# An antibody Fv against a peptidase A2 domain-containing protein

The starting design is an antibody Fv that sits across helices and loops of its target, a peptidase A2 domain-containing protein. All structures and binding outcomes here are computed predictions, and none comes from an assay.

Target sequence: MPSVTINSSDLEKEGPILEVQFLISSDLEKKYIEEKKAIPEPITVKSLIDTGASACVIKKEIPEALGLKPTGVTKINTPSSKDHECYHYFMRMLIPSHGLIYEGPFISAPLEGQEISSLIGRDVLKNGILIYIGYMNQFTFSLF

Starting design: VH: QITLKESGPTLVKPTQTLTLTCTFSGFDDGFNYIIVSWIRQPPGKALEWLASILGKTQKTYNPSLKSRLTVTKDTSKNQVVLTMTNMDPVDTATYYCARVLYGEFQYWGQGTLVTVSS VL: DIQMTQSPSSLSTSVGDRVTITCRASQDISEYLAWYQQKPGKAPKLLIYDTDFLESGVASRFSGSGSGTDFTFTISSLQPEDVATYFCQQDFSKYWTFGQGTKLEIK

Predicted starting complex, target first:
Amino acid sequence: MPSVTINSSDLEKEGPILEVQFLISSDLEKKYIEEKKAIPEPITVKSLIDTGASACVIKKEIPEALGLKPTGVTKINTPSSKDHECYHYFMRMLIPSHGLIYEGPFISAPLEGQEISSLIGRDVLKNGILIYIGYMNQFTFSLF
Amino acid sequence: QITLKESGPTLVKPTQTLTLTCTFSGFDDGFNYIIVSWIRQPPGKALEWLASILGKTQKTYNPSLKSRLTVTKDTSKNQVVLTMTNMDPVDTATYYCARVLYGEFQYWGQGTLVTVSS
Amino acid sequence: DIQMTQSPSSLSTSVGDRVTITCRASQDISEYLAWYQQKPGKAPKLLIYDTDFLESGVASRFSGSGSGTDFTFTISSLQPEDVATYFCQQDFSKYWTFGQGTKLEIK
């Protein structure tokens, strides 16, 4: 069972942050290889492990930079706009040392925080172990 | 609302270096993850893609112009800068910056005409 | 690199007419072709992507078709506001290239 242990400079303030890579879906990559179309390079970002999130979330700019079109949409009303659209994208997320950790939908949303570009939600966490050692500024994340 | 604006000199002498700046507004915190491209159009001629940048390090250049081009991104100012060396009268064109979405140029600046002459 | 060749280079026709513009790629680019409209003194505007998908907010009189090396852009019924230069762009390679444009005018 692969695991990663991270030492944070300030775990309370930053939370459990992983560096991850985003790629186009495996099916789309196979299509591009067959067509000999140029394949977008992986995009490296910081993701927050968030037990409060039911699903994975991403800044829309990341799938847009990969050239991905939405696979779904949800409309919401905000104080500043009516029928605000939240797009959903199908893509791969991996940790370079561990390989693929999730392939599936990501919900686009604005994210406030310390250069955080995605949230790893319970749809990923259900398959793993998170050990949060706050007094040591350390956490361990393992997936089956 | 996303807007892009090109700025820089409108007249350059042959052999000089052109520096153009593209300034973005309407972005909150995603600027480092957008692809910005520079495209030029000589008067009455086809558009020519020059360079693209994603983040600070992922850059692509038109192979025919690569030795003359440098593109950089300043995320603190929401700016992308193009440098093109050894300008020649054939480089007279309108220069655009654009944001790439889905492999296409979705948002364009208004363009700036750069004339190269003595 | 992939060269894109448009035909005709210019075209003059009447309001209500059907307009057809073609774009030929120097190699097979599958379906990865876009069409742009450019009015004088203005930046280009994306109309069609991936050969035949209309960009949001673009009028339904615009359409595209084709695959491989030969592509067609159509205006089903020309309107006065459609006077512009139209050009294609391939998104097959990481080195984007454009057609030389077709100038459309009204008689």
């Amino acid at each position: 069972m692969p695991s990663v242990t991270i030492n944070s400079s300030d775990l309370e303030k930053e939370g459990p942050i992983l560096e991850v890579q985003f790629l186009i879906s495996s099916d789309l990559e196979k299509k591009y290889i067959e067509e000999k179309k140029a394949i977008p390079e992986p995009i490296t970002v910081k993701s927050l492990i968030d037990t409060g999130a039911s699903a994975c979330v991403i800044k829309k700019e990341i799938p847009e930079a990969l050239g991905l079109k939405p696979t779904g949409v949800t409309k919401i009303n905000t104080p500043s706009s009516k029928d605000h659209e939240c797009y959903h994208y199908f893509m791969r997320m991996l940790i370079p040392s561990h390989g693929l950790i999730y392939e599936g939908p990501f919900i686009s949303a604005p994210l406030e925080g310390q250069e955080i570009s995605s949230l790893i939600g319970r749809d990923v966490l259900k398959n793993g172990i998170l050990i949060y050692i706050g007094y040591m500024n350390q956490f361990t994340f393992s997936l089956f | 609302q996303i807007t892009l604006k090109e700025s820089g000199p409108t007249l350059v002498k042959p052999t000089q270096t052109l520096t153009l700046t593209c300034t973005f507004s309407g972005f909150d915190d995603g600027f480092n993850y957008i692809i910005v491209s520079w495209i030029r159009q000589p008067p009455g001629k086809a558009l020519e893609w020059l360079a693209s940048i994603l983040g600070k390090t992922q850059k692509t250049y038109n192979p025919s112009l690569k030795s003359r081009l440098t593109v950089t991104k300043d995320t603190s100012k929401n700016q992308v800068v193009l440098t093109m060396t050894n300008m020649d009268p054939v480089d007279t064109a309108t220069y655009y910056c654009a944001r790439v979405l889905y492999g296409e140029f979705q948002y364009w600046g208004q363009g700036t005409l750069v004339t190269v002459s003595s | 690199d992939i060269q894109m060749t448009q035909s005709p280079s210019s075209l003059s026709t009447s309001v209500g007419d059907r307009v057809t513009i073609t774009c030929r790629a120097s190699q097979d680019i599958s379906e990865y072709l876009a069409w742009y409209q450019q009015k004088p003194g203005k930046a280009p505007k994306l109309l069609i992507y991936d050969t035949d998908f209309l960009e949001s907010g673009v009028a339904s009189r615009f359409s595209g078709s084709g695959s491989g090396t030969d592509f067609t852009f159509t205006i089903s019924s020309l309107q006065p506001e459609d006077v512009a230069t139209y050009f294609c762009q391939q998104d097959f390679s990481k080195y984007w290239t454009f057609g030389q444009g077709t100038k459309l005018e009204i008689k």

Residues are numbered sequentially along each chain, and HC and LC mark the binder's heavy and light chains. The HC loops lie mainly over the target's Lys59 to Lys69 stretch, which includes a short helix. The LC loops meet the target's Lys31 to Ala38 segment and also reach its Lys69. Each round mutates the parent, meaning the best design so far.

## Round 1: LC serine 30 to glycine

LC Ser30, in CDR-L1, hydrogen-bonds to target Glu35. Modelling suggests that glycine may leave the binder about as potent as the parent, which is retained. Glycine makes no steady target contact, so the serine's bond appears dispensable.

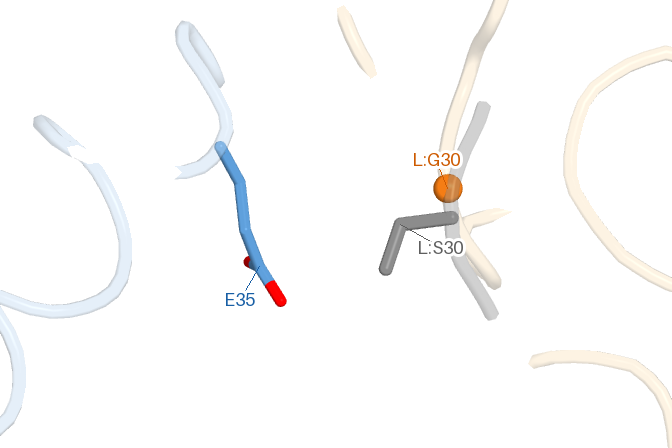
LC serine 30 to glycine beside target Glu35, with the old side chain gray, the new residue orange and the target blue. Only one of the repeated predictions is pictured each time, with dashes for its possible hydrogen bonds; the description keeps to bonds found in a majority of the models.

## Round 2: HC leucine 54 to phenylalanine

HC Leu54, in CDR-H2, rests on target Ile43 and Ala65. Relative to the parent, phenylalanine makes a poorer predicted binder and is dropped. The mutant cannot be placed reliably, but a rigid ring may suit this small nonpolar patch less well than leucine.

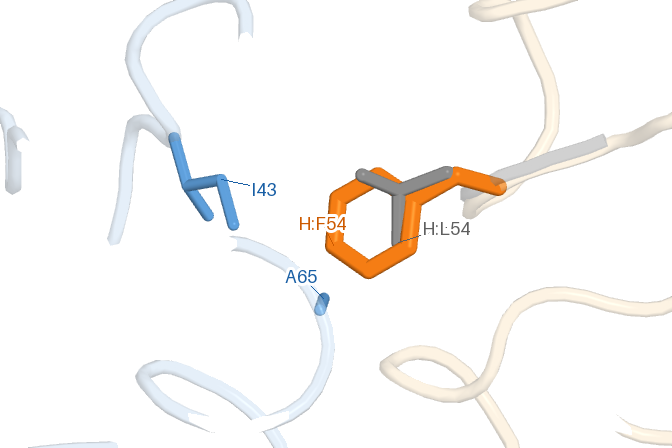
HC leucine 54 to phenylalanine, with target Ile43 and Ala65.

## Round 3: HC tyrosine 102 to leucine

HC Tyr102, in CDR-H3, lies against target Glu64, Leu68 and Lys69. Checked in silico, leucine looks like a downgrade, so tyrosine stays. The new contacts are uncertain, though leucine probably cannot cover as much surface as the ring.

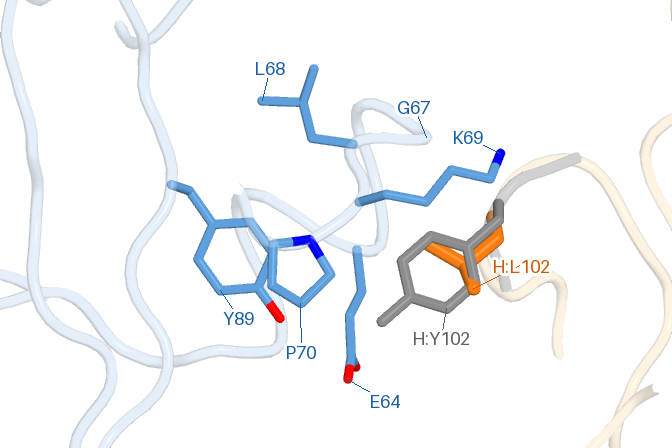
HC tyrosine 102 to leucine, with target Glu64, Gly67 to Pro70, and Tyr89.

## Round 4: HC leucine 101 to tyrosine

Next door, HC Leu101 touches target Glu64. Frankly, the tyrosine mutant looks like a step backward in predicted binding, and the parent stands. No dependable pose emerges; the larger side chain may crowd the target helix.

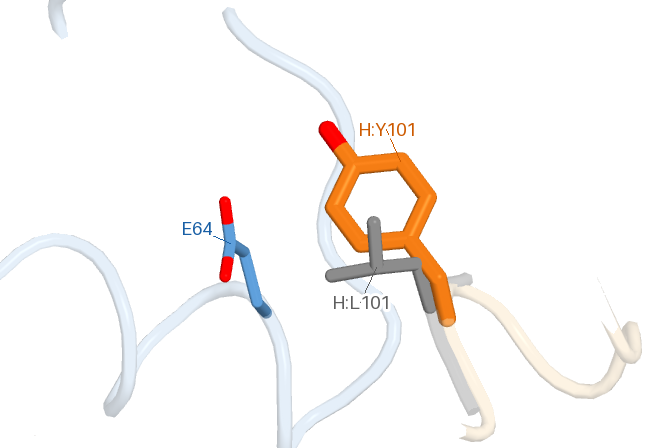
HC leucine 101 to tyrosine, with target Glu64.

## Round 5: LC aspartate 91 to glutamate

LC Asp91, in CDR-L3, holds target Lys37 through a salt bridge and a backbone hydrogen bond. Glutamate is predicted to render the binder about equally potent and is not adopted. The backbone bond survives while the bridge disappears, suggesting that this particular ion pair adds little.

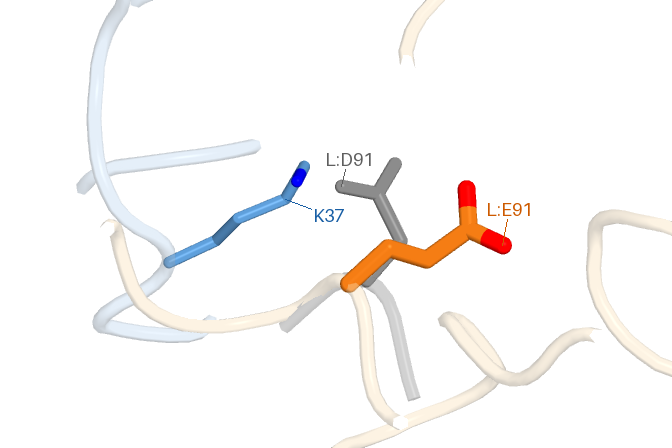
LC aspartate 91 to glutamate, with target Lys37.

## Round 6: LC serine 30 to arginine

This mutation replaces the hydroxyl bonded to target Glu35 with a long, positive side chain. Relative to the parent, it makes a far poorer predicted binder and is discarded. Its placement is uncertain. Since glycine is tolerated, the likelier cause is added bulk or positive charge near target Lys31 and Lys37, rather than loss of the serine's bond.

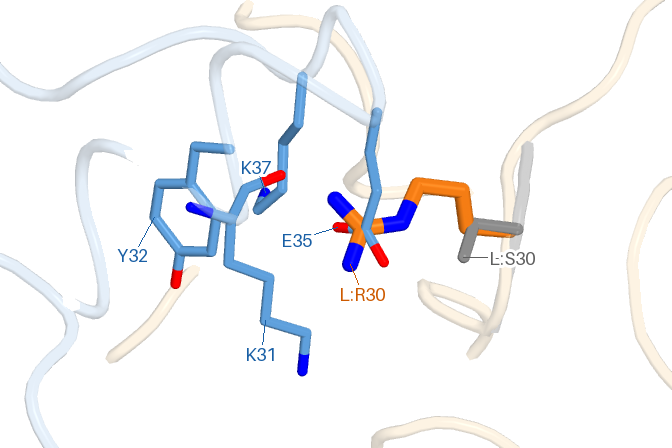
LC serine 30 to arginine, laid onto the parent's pose, with target Lys31, Tyr32, Glu35 and Lys37.

## Round 7: LC tyrosine 32 to glutamine

LC Tyr32 nestles against target Tyr32, Glu35 and Lys37 and hydrogen-bonds to that glutamate. In silico, glutamine looks like a severe downgrade, so tyrosine remains. The model yields no trustworthy arrangement. Glutamine can form hydrogen bonds, but presumably cannot replace the ring's broad face.

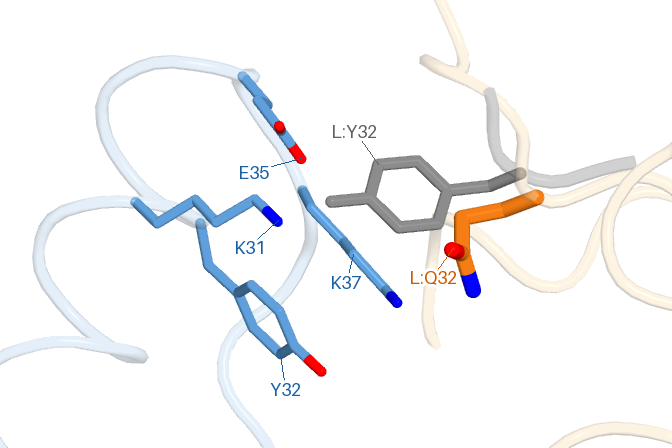
LC tyrosine 32 to glutamine, with target Lys31, Tyr32, Glu35 and Lys37.

## Round 8: HC tyrosine 33 to leucine

HC Tyr33, in CDR-H1, contacts target Val45, Glu61, Ile62 and Ser117, with a hydrogen bond to the serine. The leucine mutant looks like a large improvement in predicted binding and becomes the parent. Leucine rests only on target Glu61, so the contacts do not explain the gain. One possibility is that the bulkier tyrosine hinders the seating of neighboring residues.

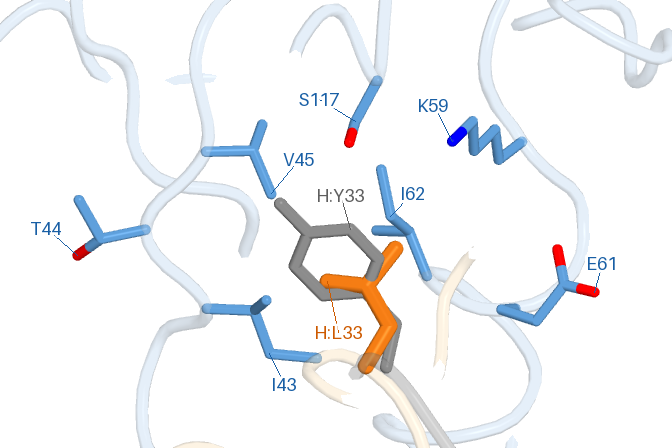
HC tyrosine 33 to leucine, with target Ile43 to Val45, Lys59, Glu61, Ile62 and Ser117.

## Round 9: LC phenylalanine 92 to aspartate

LC Phe92 lies along target Glu35, Lys36 and Lys37, and its backbone hydrogen-bonds to that of target Ala38. By prediction, aspartate may render the binder far less potent than the parent, and it is rejected. The mutant's contacts are unresolved. Although nearby lysines might seem to invite an acid, their hydrocarbon stems probably favor the ring's nonpolar cover.

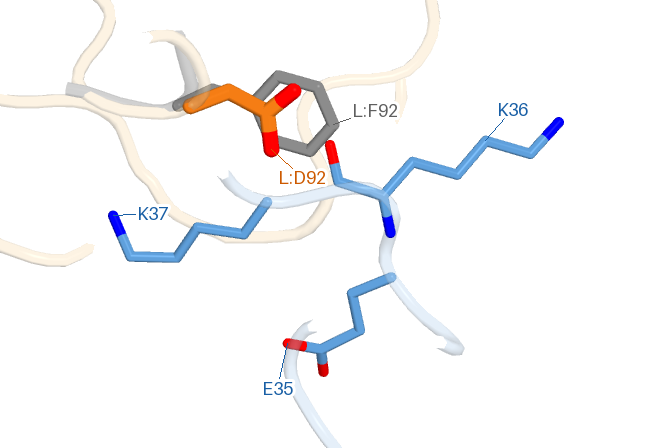
LC phenylalanine 92 to aspartate, with target Glu35, Lys36 and Lys37.

## Round 10: HC leucine 101 to isoleucine

HC Leu101 still leans on target Glu64. Relative to the parent, its isomer makes a better predicted binder and is carried forward. Isoleucine keeps the contact, while HC Tyr102 gains a backbone-to-backbone hydrogen bond with the same glutamate. Branching nearer the main chain may settle the loop without adding the bulk of tyrosine.

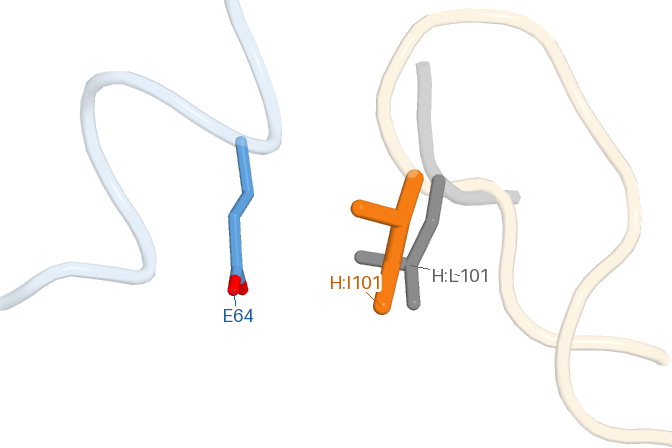
HC leucine 101 to isoleucine, with target Glu64.

## Round 11: LC tyrosine 32 to leucine

In this parent, LC Tyr32 presses against target Glu35 and Lys37 and hydrogen-bonds to the former. Checked computationally, leucine looks like a major downgrade and is set aside. No reliable pose results, but nonpolar character alone seems no better a substitute for tyrosine than glutamine's polarity.

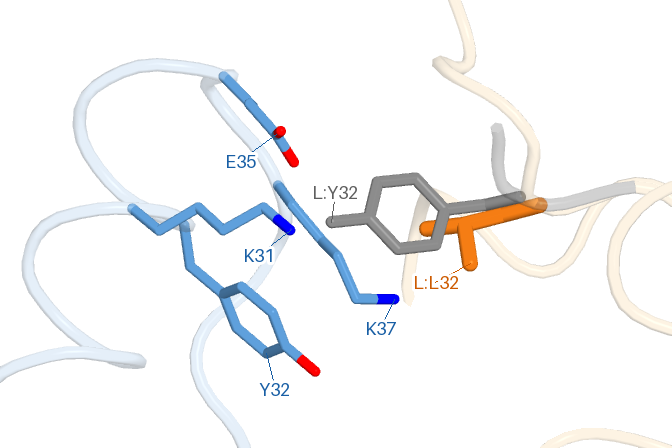
LC tyrosine 32 to leucine, with target Lys31, Tyr32, Glu35 and Lys37.

## Round 12: HC leucine 54 to phenylalanine

This mutation recurs in the current parent, where HC Leu54 still meets target Ile43 and Ala65. The mutant again looks like a step backward in the predictions, so leucine stays. This time the ring is placed, and it touches the same residues. The contacts leave the loss unexplained, though a poorer shape match is plausible.

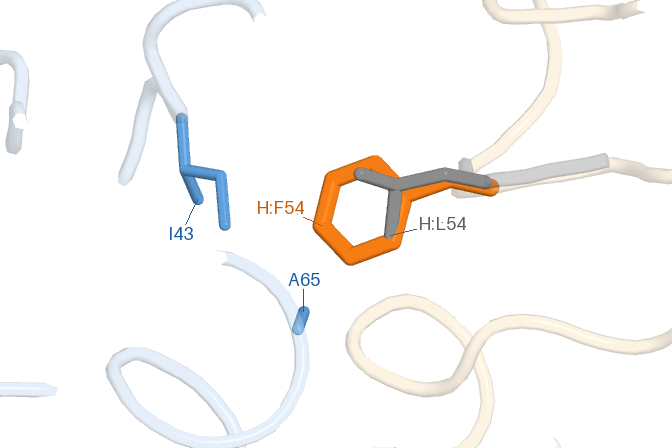
HC leucine 54 to phenylalanine, with target Ile43 and Ala65.

## Round 13: HC glycine 30 to aspartate

HC Gly30, in CDR-H1, only grazes target Lys59. Aspartate is predicted to render the binder more potent, and this mutant becomes the parent. HC Asp30 forms a salt bridge with target Lys59 and a backbone hydrogen bond to target Glu61. HC Asp29 switches its own bridge from target Lys59 to Lys60 and now lies against target Glu61. Pairing both lysines apparently outweighs that close approach of like charges.

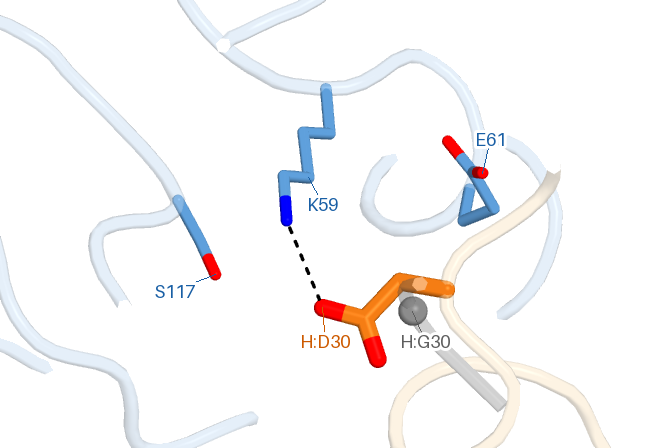
HC glycine 30 to aspartate, with target Lys59, Glu61 and Ser117.

## Round 14: HC tyrosine 102 to threonine

HC Tyr102 now spans target Glu64, Gly67, Leu68 and Lys69, keeping its backbone bond to the glutamate. Relative to the parent, threonine makes a poorer predicted binder and is not kept. It preserves the backbone bond and touches target Gly67 and Lys69, but loses the packing against Glu64 and Leu68. As with leucine, reduced coverage is the likely cost.

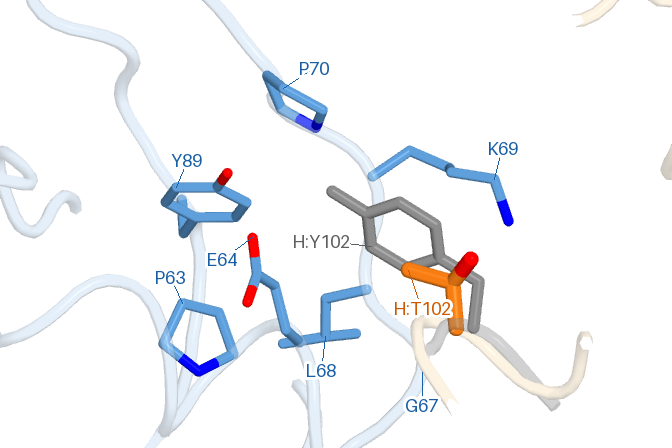
HC tyrosine 102 to threonine, with target Pro63, Glu64, Gly67 to Pro70, and Tyr89.

## Round 15: LC tyrosine 32 to glutamine

Here LC Tyr32 contacts target Tyr32, Glu35 and Lys37, with its hydrogen bond to Glu35 intact. Frankly, the glutamine mutant looks like a long step backward in predicted binding, and the parent stands. Glutamine touches and hydrogen-bonds to target Lys37 alone. LC Ser30 loses its bond to target Glu35, LC Glu31 its salt bridge to target Lys31, and LC Asp91 its backbone bond to target Lys37. The tyrosine thus seems to brace the surrounding contacts.

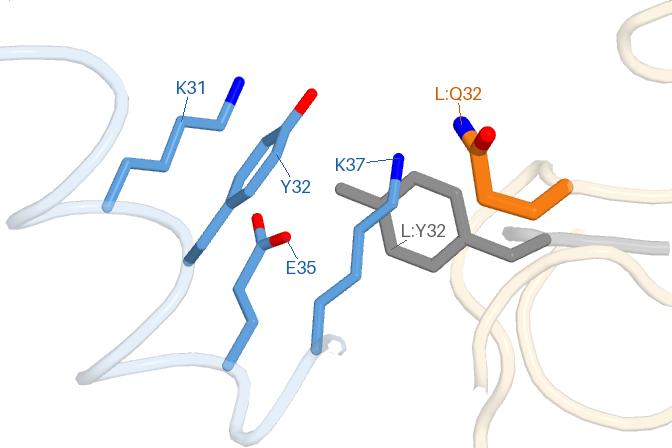
LC tyrosine 32 to glutamine, with target Lys31, Tyr32, Glu35 and Lys37.

## The resulting design and the target's preferences

The best design is the round 13 mutant, which combines HC tyrosine 33 to leucine, HC leucine 101 to isoleucine and HC glycine 30 to aspartate. It is predicted to bind far better than the start, with a confidently modelled interface.

Final design: VH: QITLKESGPTLVKPTQTLTLTCTFSGFDDDFNLIIVSWIRQPPGKALEWLASILGKTQKTYNPSLKSRLTVTKDTSKNQVVLTMTNMDPVDTATYYCARVIYGEFQYWGQGTLVTVSS VL: DIQMTQSPSSLSTSVGDRVTITCRASQDISEYLAWYQQKPGKAPKLLIYDTDFLESGVASRFSGSGSGTDFTFTISSLQPEDVATYFCQQDFSKYWTFGQGTKLEIK

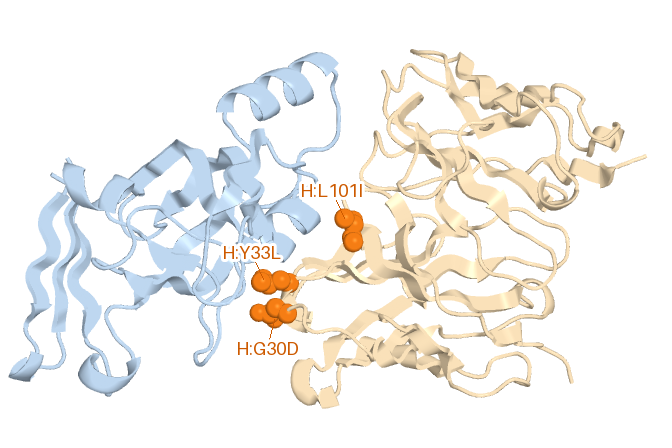
The final complex, with the target pale blue, the binder pale orange and the side chains that differ from the start as orange spheres.

The predictions favor aromatic cover for this highly charged surface: LC Tyr32 and LC Phe92 around target Glu35 and Lys37, and HC Tyr102 between target Glu64 and Lys69. Around the target's Lys60 to Ala65 helix, they favor medium-sized aliphatic side chains, namely leucine at HC 33 and 54 and isoleucine at HC 101. They also favor an aspartate at HC 30 beside HC Asp29, giving target Lys59 and Lys60 a partner each.

The LC Ser30 hydrogen bond and LC Asp91 salt bridge appear less important. The predictions advise against arginine at LC 30, against bulky rings at HC 33, 54 and 101, and against trading the rings at LC 32, LC 92 and HC 102 for smaller side chains.